Fitting an antibody to a 4Fe-4S ferredoxin-type domain

A surface that mixes hydrophobic side chains with acidic ones poses a chemical problem: an antibody must cover the greasy parts without taking water from carboxylates and backbone groups unless it supplies new partners. The site on this target, a 4Fe-4S ferredoxin-type domain-containing protein from Candidatus Schekmanbacteria, was such a surface, formed largely by loops. All structures and binding effects described here were computed, and experiments would be needed to confirm them.

Target sequence: MEAIPVKQTQIAILEDNCVGCGECVKYCPMSVFEVVNRKAVPIDQDICLECGTCIRNCPEKAIRIAGLDEEGITIKEQSHITH

Starting antibody Fv: VH: QVQLPESGPRLVKPSETLSLTCSVSGESSLIRRYNLTWIRQHPGKGLEWIGNIIGKRYPNYSPSLKTRLTISIDTSKNQFYLRLNSATAADTAVYYCARKGGRSRRKRRHYYWTAVWGQGTTVTVSS VL: DIVMTQSPLSLPVTPGEPASISCRSSQSLVVYNGYNFIDWYLQKPGQSPQLLIYLDSFRASGVPDRFSGSGSGTYFTLKISRVEAEDVGVYYCMQKLYIPHTFGQGTKVEIK

A model of the two together, with the target as the first chain:
Amino acid sequence: MEAIPVKQTQIAILEDNCVGCGECVKYCPMSVFEVVNRKAVPIDQDICLECGTCIRNCPEKAIRIAGLDEEGITIKEQSHITH
Amino acid sequence: QVQLPESGPRLVKPSETLSLTCSVSGESSLIRRYNLTWIRQHPGKGLEWIGNIIGKRYPNYSPSLKTRLTISIDTSKNQFYLRLNSATAADTAVYYCARKGGRSRRKRRHYYWTAVWGQGTTVTVSS
Amino acid sequence: DIVMTQSPLSLPVTPGEPASISCRSSQSLVVYNGYNFIDWYLQKPGQSPQLLIYLDSFRASGVPDRFSGSGSGTYFTLKISRVEAEDVGVYYCMQKLYIPHTFGQGTKVEIK
């Protein structure tokens, strides 16, 4: 058990909301984000562990992650859809 | 092999600014995508996280040091810096820099979290 | 700030015997998908710290199989199945879910 399996987490940035403040970069424990041209960009989605920290710390509520609600908490009914 | 030598003055007078440089060398040394961290260790004590910088421009600071602390980066030199204003004797410690994160070229199927630490440099704040 | 409390603070060992170090956090470090955001470090005498275990149970590259981590929520354990003389030093847990990142006090492992 030397490594975490990589999978592609689906992260969406609501660009109309995002102001490029960099809070998601600061708080993501897996360093998934970068700010490019004043917008957040998920540059490393395959290492995201879906902790929801970026959603909760985004002051403009600009981040969505498939399977997580607007508070960054797992949506159990939707998690069963993926088998 | 990646190395992170720390450099800067070893003796700092009270009220002066403590300034350290961490130089990242070896491998590709692409530091802009890593968590670049400063940690210190007071004499005979444990480790204290003091701050980091991620993605070139996004520092985090320990709340106890935030008003005196600046962490910055120069990606063209592969260096990042610690600046702690208004030093006191309580700032006497071994200062470590570290590169933390998982950007590894062998990661298509598996992710590794890595952490490489410098050798540490002792800073004494004394008259 | 999240307080990390290690036990024991001093752990004398005999080579070949198992060792166990616990770390308790003042808040949960588990996320909804089951990962625990805690790392373990070893600082050997006269050296800088080195990463042993990340995210509770994953060994860093080059770390021997005798090291293992486990835990849940607020309670975490580092185990050494058979201590070797080279394993002496101070062991630290560290949480990385909340800013500021915080370390435990350290556990000094030494040969008795």

Residues are numbered sequentially along each chain, not by an antibody scheme, and antibody residues are marked heavy or light. In the starting model, CDR-H3 ran alongside the target's N-terminal segment, CDR-H2 met the helix carrying target Val25 and Lys26, and CDR-L1 covered the area around target Leu49 and Cys51. Each step mutated the current lead, initially this starting design, and was compared with it.

Step 1. With heavy Arg33Tyr/Tyr112Trp and light Leu97Pro, predicted affinity fell sharply. Heavy Tyr112 in CDR-H3 had rested against target Ala3, while heavy Arg33 had grazed target Glu34 and Ile43, and light Leu97 had brushed target Pro29 and Thr53. The variant could not be placed reliably on the target, so its contacts offered no explanation. A larger ring, a lost charge or a proline constraining CDR-L3 could each have contributed.

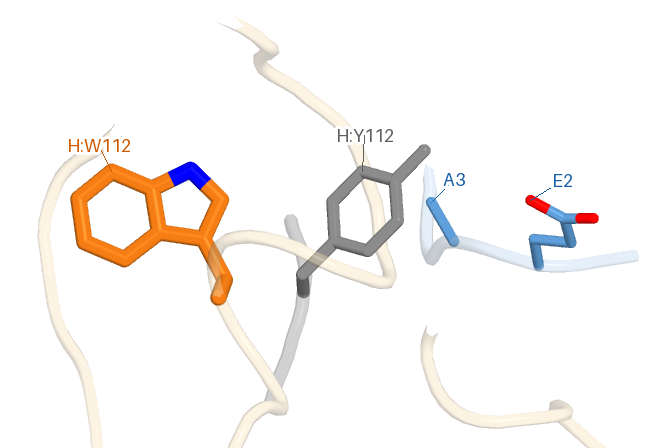
Heavy Tyr112Trp is overlaid on the earlier pose near target Glu2 and Ala3, with the old side chain gray, the new one orange and target residues blue. Each close-up shows one of several predicted models, with close polar atoms joined by dashes; only those that persist from model to model count as bonds in the text.

Step 2. Heavy Asn60Ile with light Arg59Ser was expected to hurt binding badly. Heavy Asn60 in CDR-H2 had hydrogen-bonded to the backbone of target Lys26, and light Arg59 in CDR-L2 had lain just within reach of target Met1 and Glu2. No dependable complex emerged. Isoleucine has no side-chain group for hydrogen bonding, and serine removed a positive charge near a glutamate, so either loss may have mattered.

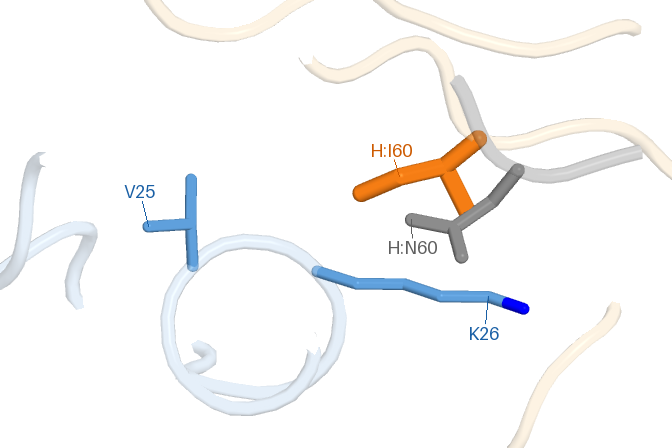
Heavy Asn60Ile is shown beside target Val25 and Lys26.

Step 3. Heavy Asn60Gln/Tyr111Asn sent computed binding far down. Heavy Tyr111 in CDR-H3 had formed a main-chain hydrogen bond with target Ile4 and set its ring among target Ile4, Met30 and Ile47. A small polar asparagine would probably fill that hydrophobic space poorly, while the longer glutamine might misalign the bond to target Lys26. Both ideas remained inferences, since the variant's position was uncertain.

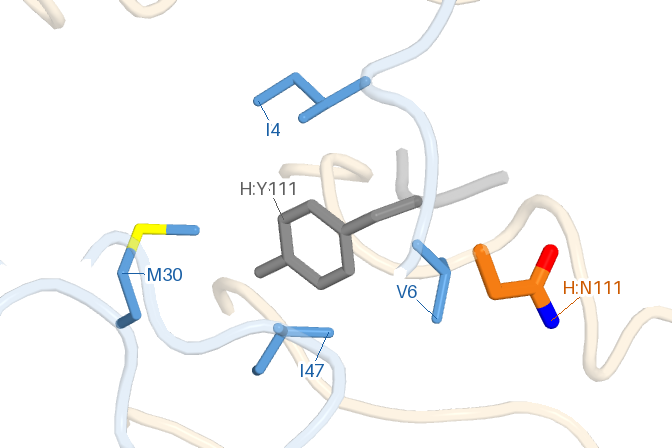
Heavy Tyr111Asn is laid onto the earlier pose among target Ile4, Val6, Met30 and Ile47.

Step 4. After heavy Trp113Tyr and light Phe37Met, predicted affinity decreased greatly. Heavy Trp113 had leaned on target Met30, and light Phe37 in CDR-L1 had covered target Pro29, Met30, Leu49 and Cys51. The new contacts could not be established. Shrinking one ring and replacing the other with a flexible chain plausibly loosened the fit around the methionine they shared.

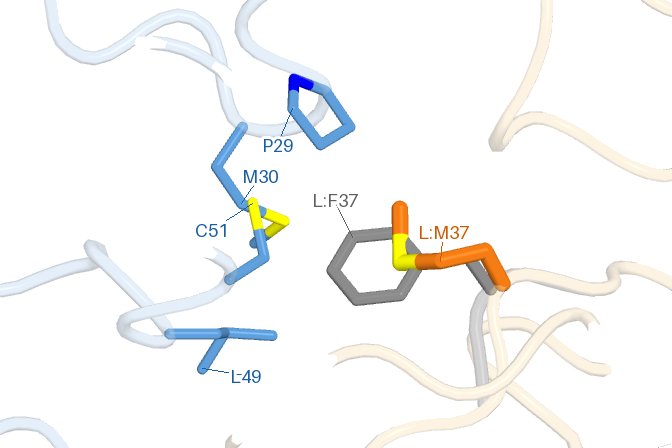
Light Phe37Met is superimposed on the earlier pose with target Pro29, Met30, Leu49 and Cys51.

Step 5. Heavy Lys107Tyr/Tyr111Leu was expected to hurt. Both positions lay in CDR-H3, where heavy Lys107 had made no lasting contact and heavy Tyr111 had reached target Ile4, Met30 and Ile47. Leucine kept the hydrophobic character but gave up the broad ring. Without a trustworthy model of the complex, that change could not be separated from the loss of a positive charge.

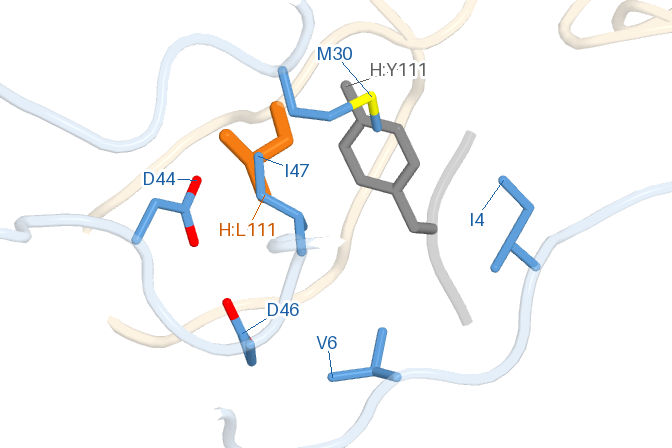
Heavy Tyr111Leu is placed on the earlier pose beside target Ile4, Val6, Met30, Asp44, Asp46 and Ile47.

Step 6. For heavy Pro59Leu with light Leu55Tyr, computed binding went down steeply. Light Leu55 in CDR-L2 had fitted against target Ile4 and Leu49, whereas heavy Pro59 had only skimmed target Lys26. The variant's binding mode was unresolved. Tyrosine may have crowded a space suited to leucine, and losing the proline may have altered CDR-H2 between the contacting residues heavy Tyr58 and Asn60.

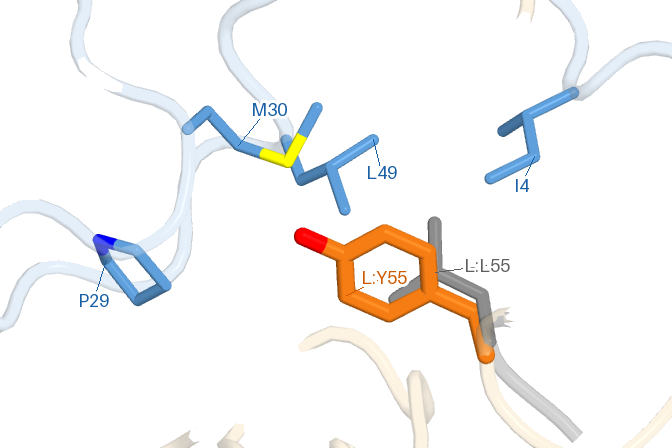
Light Leu55Tyr appears with target Ile4, Pro29, Met30 and Leu49.

Step 7. Heavy His110Tyr and light Phe58Asn were introduced together, and predicted affinity fell. Heavy His110 in CDR-H3 had touched target Ala3, and light Phe58 in CDR-L2 had lain over target Ala3 and Ile4. Asparagine would offer these nonpolar residues less hydrophobic surface, although the prediction was too uncertain to show what either new side chain did.

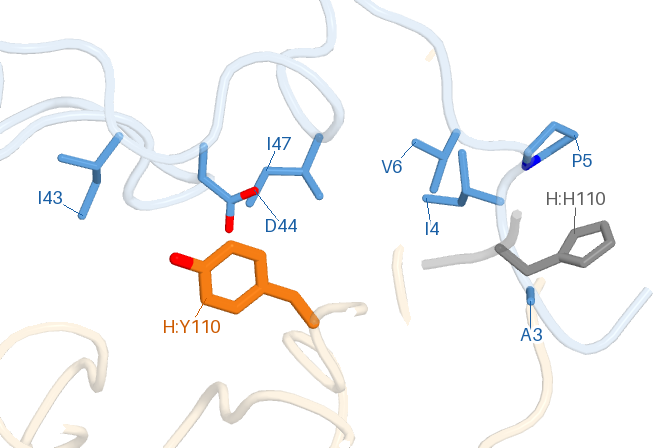
Heavy His110Tyr is overlaid on the earlier pose with target Ala3, Ile4, Pro5, Val6, Ile43, Asp44 and Ile47.

Step 8. Heavy Arg108Thr with light Phe58Ala brought a large decrease in predicted affinity. Heavy Arg108 in CDR-H3 had no regular partner, while alanine removed the light-chain ring that had covered target Ala3 and Ile4. Lost packing was the simpler interpretation, but no reliable structure supported it, and arginine can also attract an acidic target from a distance.

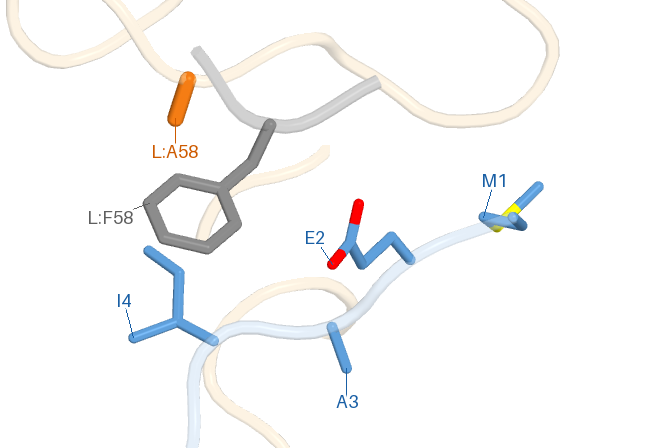
Light Phe58Ala is shown near target Met1, Glu2, Ala3 and Ile4.

Step 9. Heavy Tyr58Trp/Asn60Asp with light Tyr54Thr was expected to hurt severely. Heavy Tyr58 in CDR-H2 had nestled against target Gly22, Val25 and Val35. Light Tyr54, a framework residue, had contacted target Ile4 and hydrogen-bonded to the backbone of target Glu2. The variant found no clear placement. Threonine was probably too short to replace tyrosine, tryptophan needed more room, and aspartate lacked the donor group that asparagine could offer the backbone of target Lys26.

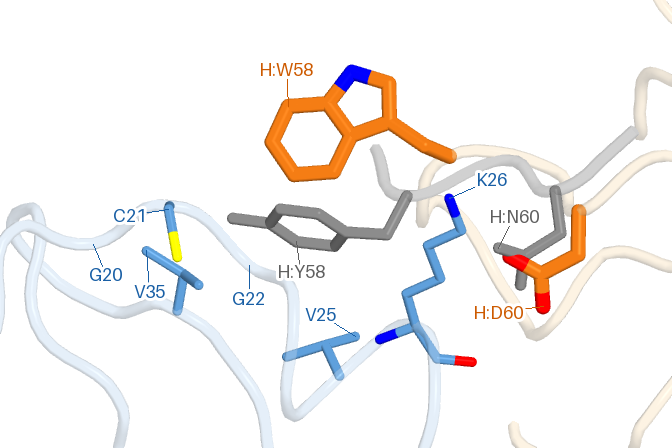
Heavy Tyr58Trp/Asn60Asp is drawn with target Gly20, Cys21, Gly22, Val25, Lys26 and Val35.

Step 10. Heavy Trp113Val and light Tyr35Arg left predicted affinity about unchanged. Heavy Trp113 had contacted target Met30, and light Tyr35 in CDR-L1 had contacted target Ile4 and Leu49, but neither replacement engaged the target consistently. Elsewhere, heavy Arg32 gained a salt bridge to target Glu34, heavy Arg103 met target Ile47, and light Leu97 met target Cys51. These gains may have offset the lost rings. The mutations were not kept.

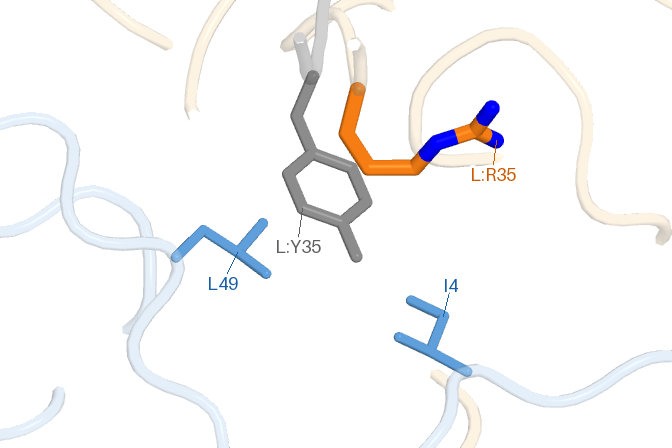
Light Tyr35Arg is shown with target Ile4 and Leu49.

Step 11. With heavy Tyr58Arg and light Tyr35Trp/Ile99Ser, computed binding went down markedly. Arginine put a charge where heavy Tyr58 had faced target Val25 and Val35, and serine removed the hydrophobic CDR-L3 side chain that had met target Tyr27. Tryptophan added bulk at the position next to target Ile4 and Leu49. Any of these could have been costly, and the complex was too poorly defined to tell.

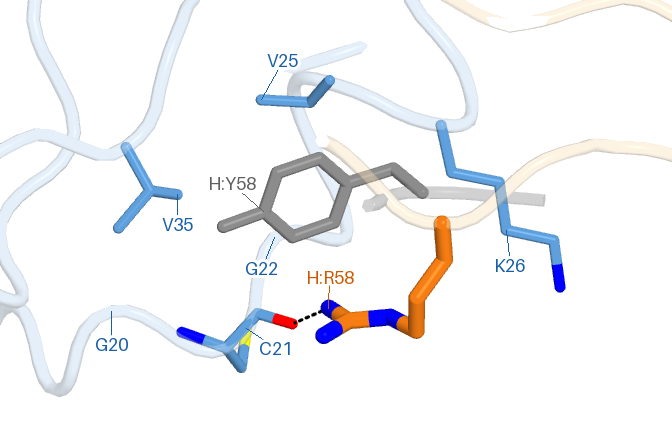
Heavy Tyr58Arg appears beside target Gly20, Cys21, Gly22, Val25, Lys26 and Val35.

Step 12. Heavy Ile54Met with light Phe58Asp made predicted affinity fall a long way. Heavy Ile54 in CDR-H2 had sat against target Val25, a contact that flexible methionine might hold less firmly. Aspartate replaced the ring over target Ala3 and Ile4 with a negative charge, possibly within repelling distance of target Glu2. No credible geometry was available to check either explanation.

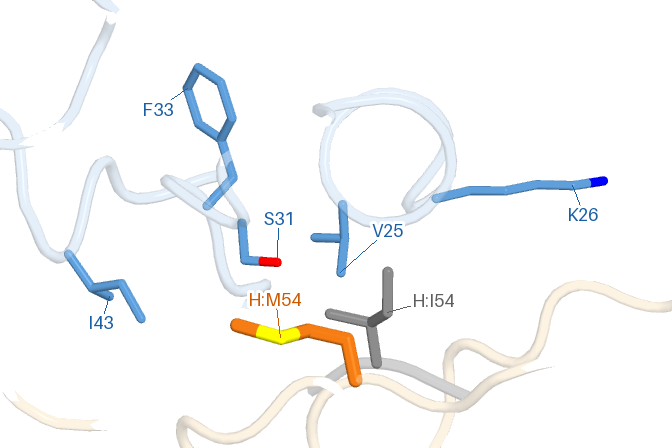
Heavy Ile54Met is drawn among target Val25, Lys26, Ser31, Phe33 and Ile43.

Step 13. Heavy Arg33Gln/Tyr58Arg and light Ser57Arg were expected to hurt greatly. Heavy Arg33 in CDR-H1 had only marginal contact with target Glu34 and Ile43, and light Ser57 had none that persisted. Suspicion therefore fell on the loss of the heavy Tyr58 ring, shared with step 11. That mutation was never tested alone, however, and this variant's contacts were indeterminate.

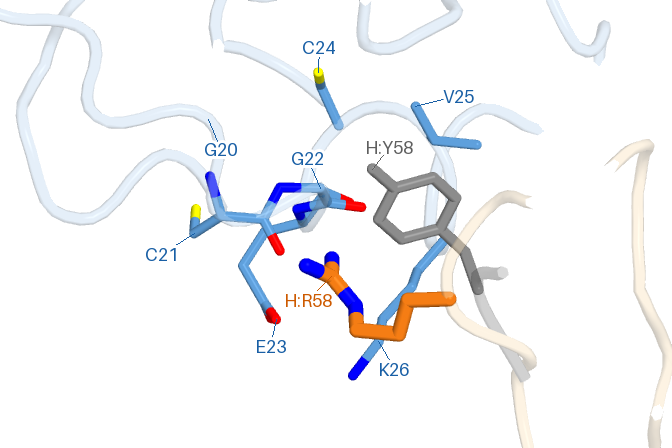
Heavy Tyr58Arg is laid onto the earlier pose along the target stretch from Gly20 to Lys26.

Step 14. Following heavy Tyr111Leu and light Leu97Ile/Ile99Arg, predicted affinity decreased sharply. The heavy chain again lost the ring facing target Ile4, Met30 and Ile47. In CDR-L3, the peripheral light Leu97 changed its branching, and a charged side chain replaced light Ile99 beside target Tyr27. The model did not settle on an arrangement that could explain the result. The starting design remained the current lead.

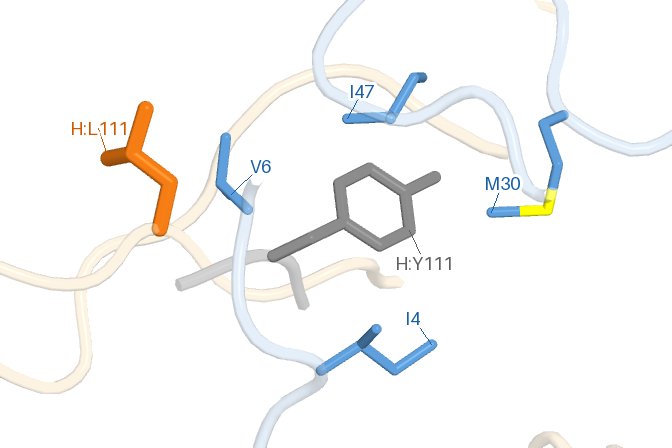
Heavy Tyr111Leu is superimposed on the earlier pose near target Ile4, Val6, Met30 and Ile47.

Step 15. With heavy Tyr111Phe and light Tyr32Arg, predicted affinity rose sharply. Heavy Phe111 kept the main-chain bond to target Ile4 and the packing with target Ile4, Met30 and Ile47, and also reached target Leu49, suggesting that the hydroxyl was dispensable there. Light Tyr32 in CDR-L1 had touched target Ile73 and Thr74. The arginine formed a salt bridge with target Glu50, hydrogen-bonded to the backbone of target Gly67, and lay along target Leu68 and Thr74, so both its charge and length seemed useful. Elsewhere, heavy Arg32 paired with target Glu34, heavy Tyr58 reached target Lys26, and light Leu97 met target Cys51. Neither mutation could be credited alone, and both were carried forward in the current lead.

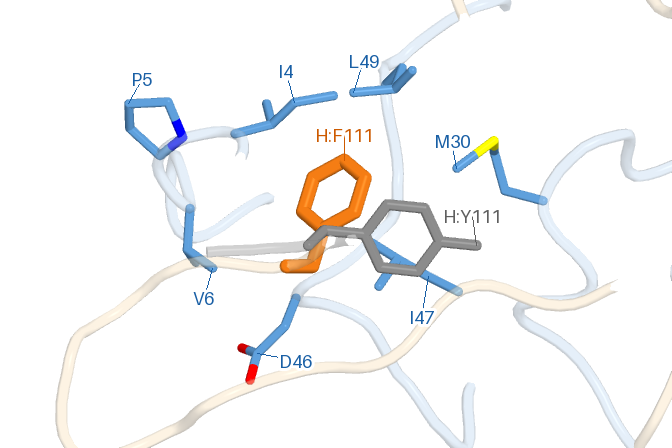
Heavy Tyr111Phe is shown among target Ile4, Pro5, Val6, Met30, Asp46, Ile47 and Leu49.

Step 16. Heavy Gly102His/Ser104Arg/His110Ser was expected to help. All lay in CDR-H3. Heavy Gly102 had scarcely reached target Ile47, whereas histidine pressed against target Asp44 and Ile47. Heavy Ser104 had hydrogen-bonded to target Asp46, and arginine formed salt bridges with target Asp44 and Asp46. Heavy Ser110 only skimmed target Ala3, Ile4 and Pro5, where histidine had packed. The contact of heavy Phe111 with target Leu49 and the bond from light Arg32 to target Gly67 also disappeared. Better matching of the acidic patch plausibly outweighed these losses, and this variant became the current lead.

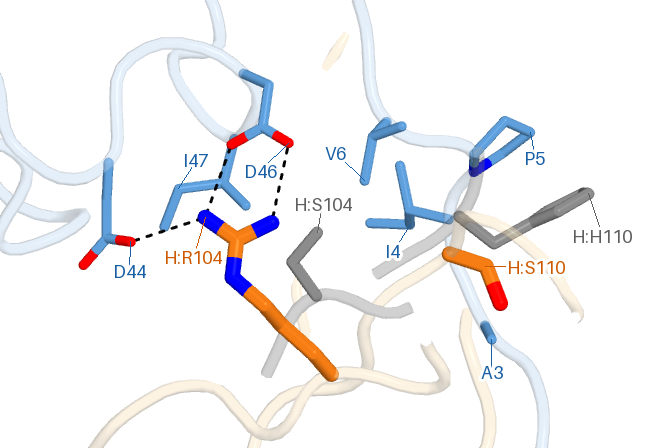
Heavy Ser104Arg/His110Ser is drawn with target Ala3, Ile4, Pro5, Val6, Asp44, Asp46 and Ile47.

Step 17. Heavy Arg109Pro with light Phe58Tyr drove computed binding far down. Heavy Arg109 in CDR-H3 had lain against target Val6 and shared a main-chain hydrogen bond with it, while light Phe58 had contacted target Glu2 and Ile4. Neither replacement held a stable contact, and heavy Arg33 lost its salt bridge to target Glu34 and its contact with target Ile43. Proline lacks an amide hydrogen and restricts the backbone, so it may have disrupted the pairing, though the added hydroxyl could also have contributed. Both mutations were discarded.

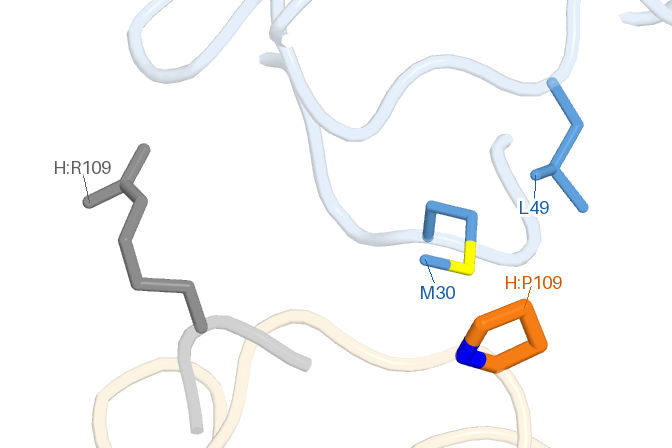
Heavy Arg109Pro is shown with target Met30 and Leu49, with the earlier antibody laid onto the new pose.

Step 18. For heavy Phe111Leu and light Asn33Leu, predicted affinity decreased. Heavy Leu111 retained the main-chain bond and contact with target Ile4 and Ile47 but no longer reached target Met30. Light Asn33 in CDR-L1 had hydrogen-bonded to target Glu50, whereas leucine simply rested against target Lys7, Leu49 and Glu50. Heavy His102 traded packing for a hydrogen bond at target Asp44, light Val31 met target Leu49, and light Arg32 regained its bond to target Gly67. These adjustments apparently did not repay the lost ring and polar partner, and the current lead stayed unchanged.

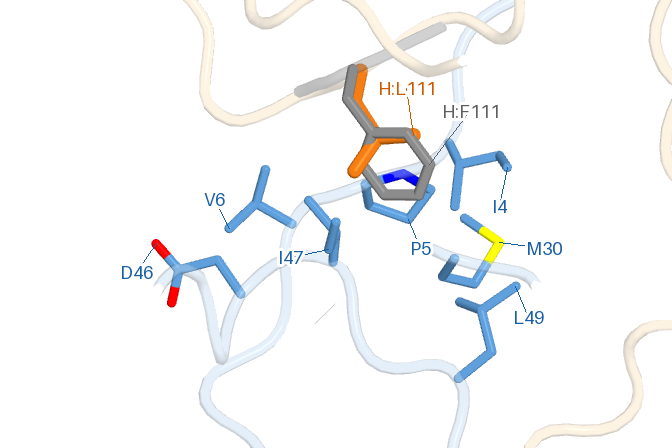
Heavy Phe111Leu appears among target Ile4, Pro5, Val6, Met30, Asp46, Ile47 and Leu49.

The best design overall came from step 16 and carried heavy Gly102His/Ser104Arg/His110Ser/Tyr111Phe with light Tyr32Arg. Its predicted affinity was far above that of the start, and its interface was modelled with confidence.

Final antibody Fv: VH: QVQLPESGPRLVKPSETLSLTCSVSGESSLIRRYNLTWIRQHPGKGLEWIGNIIGKRYPNYSPSLKTRLTISIDTSKNQFYLRLNSATAADTAVYYCARKGHRRRRKRRSFYWTAVWGQGTTVTVSS VL: DIVMTQSPLSLPVTPGEPASISCRSSQSLVVRNGYNFIDWYLQKPGQSPQLLIYLDSFRASGVPDRFSGSGSGTYFTLKISRVEAEDVGVYYCMQKLYIPHTFGQGTKVEIK

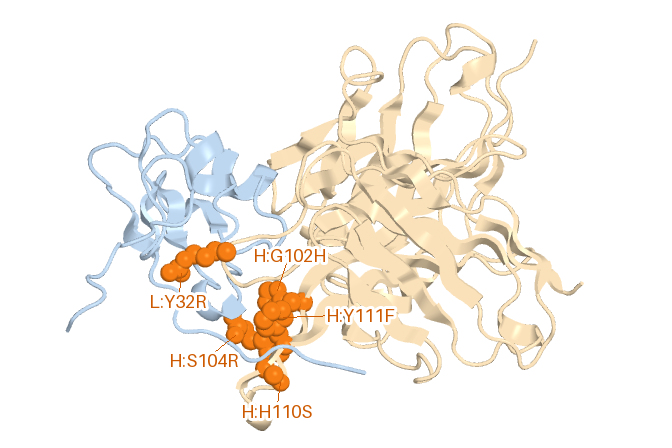
The whole final complex is shown with the target pale blue, the antibody pale orange and the side chains that differ from the start as orange spheres.

Against this target, the predictions favored a hydrophobic center with positive charges around it. At the center, heavy Phe111 and light Phe37 supplied rings for the patch around target Ile4, Met30, Ile47 and Leu49, supported by light Leu55 and Phe58, while heavy Tyr58 and Ile54 covered target Val25. Around it, the favored designs paired light Arg32 with target Glu50, and heavy Arg104 with target Asp44 and Asp46, with heavy His102 alongside. They also kept small amides at heavy 60 and light 33, and the main-chain bonds from heavy 109 and 111 to target Val6 and Ile4.

The predictions disfavored combinations that removed the ring at heavy 111, replaced heavy Tyr58, heavy Asn60 or light Phe58, or put proline into the paired stretch of CDR-H3. Heavy His110, heavy Trp113 and light Tyr35 appeared more replaceable when other contacts compensated. Because every step combined mutations, these preferences remained inferences, but together they favored preserving the central rings and backbone pairing while giving the nearby carboxylates long, positively charged partners.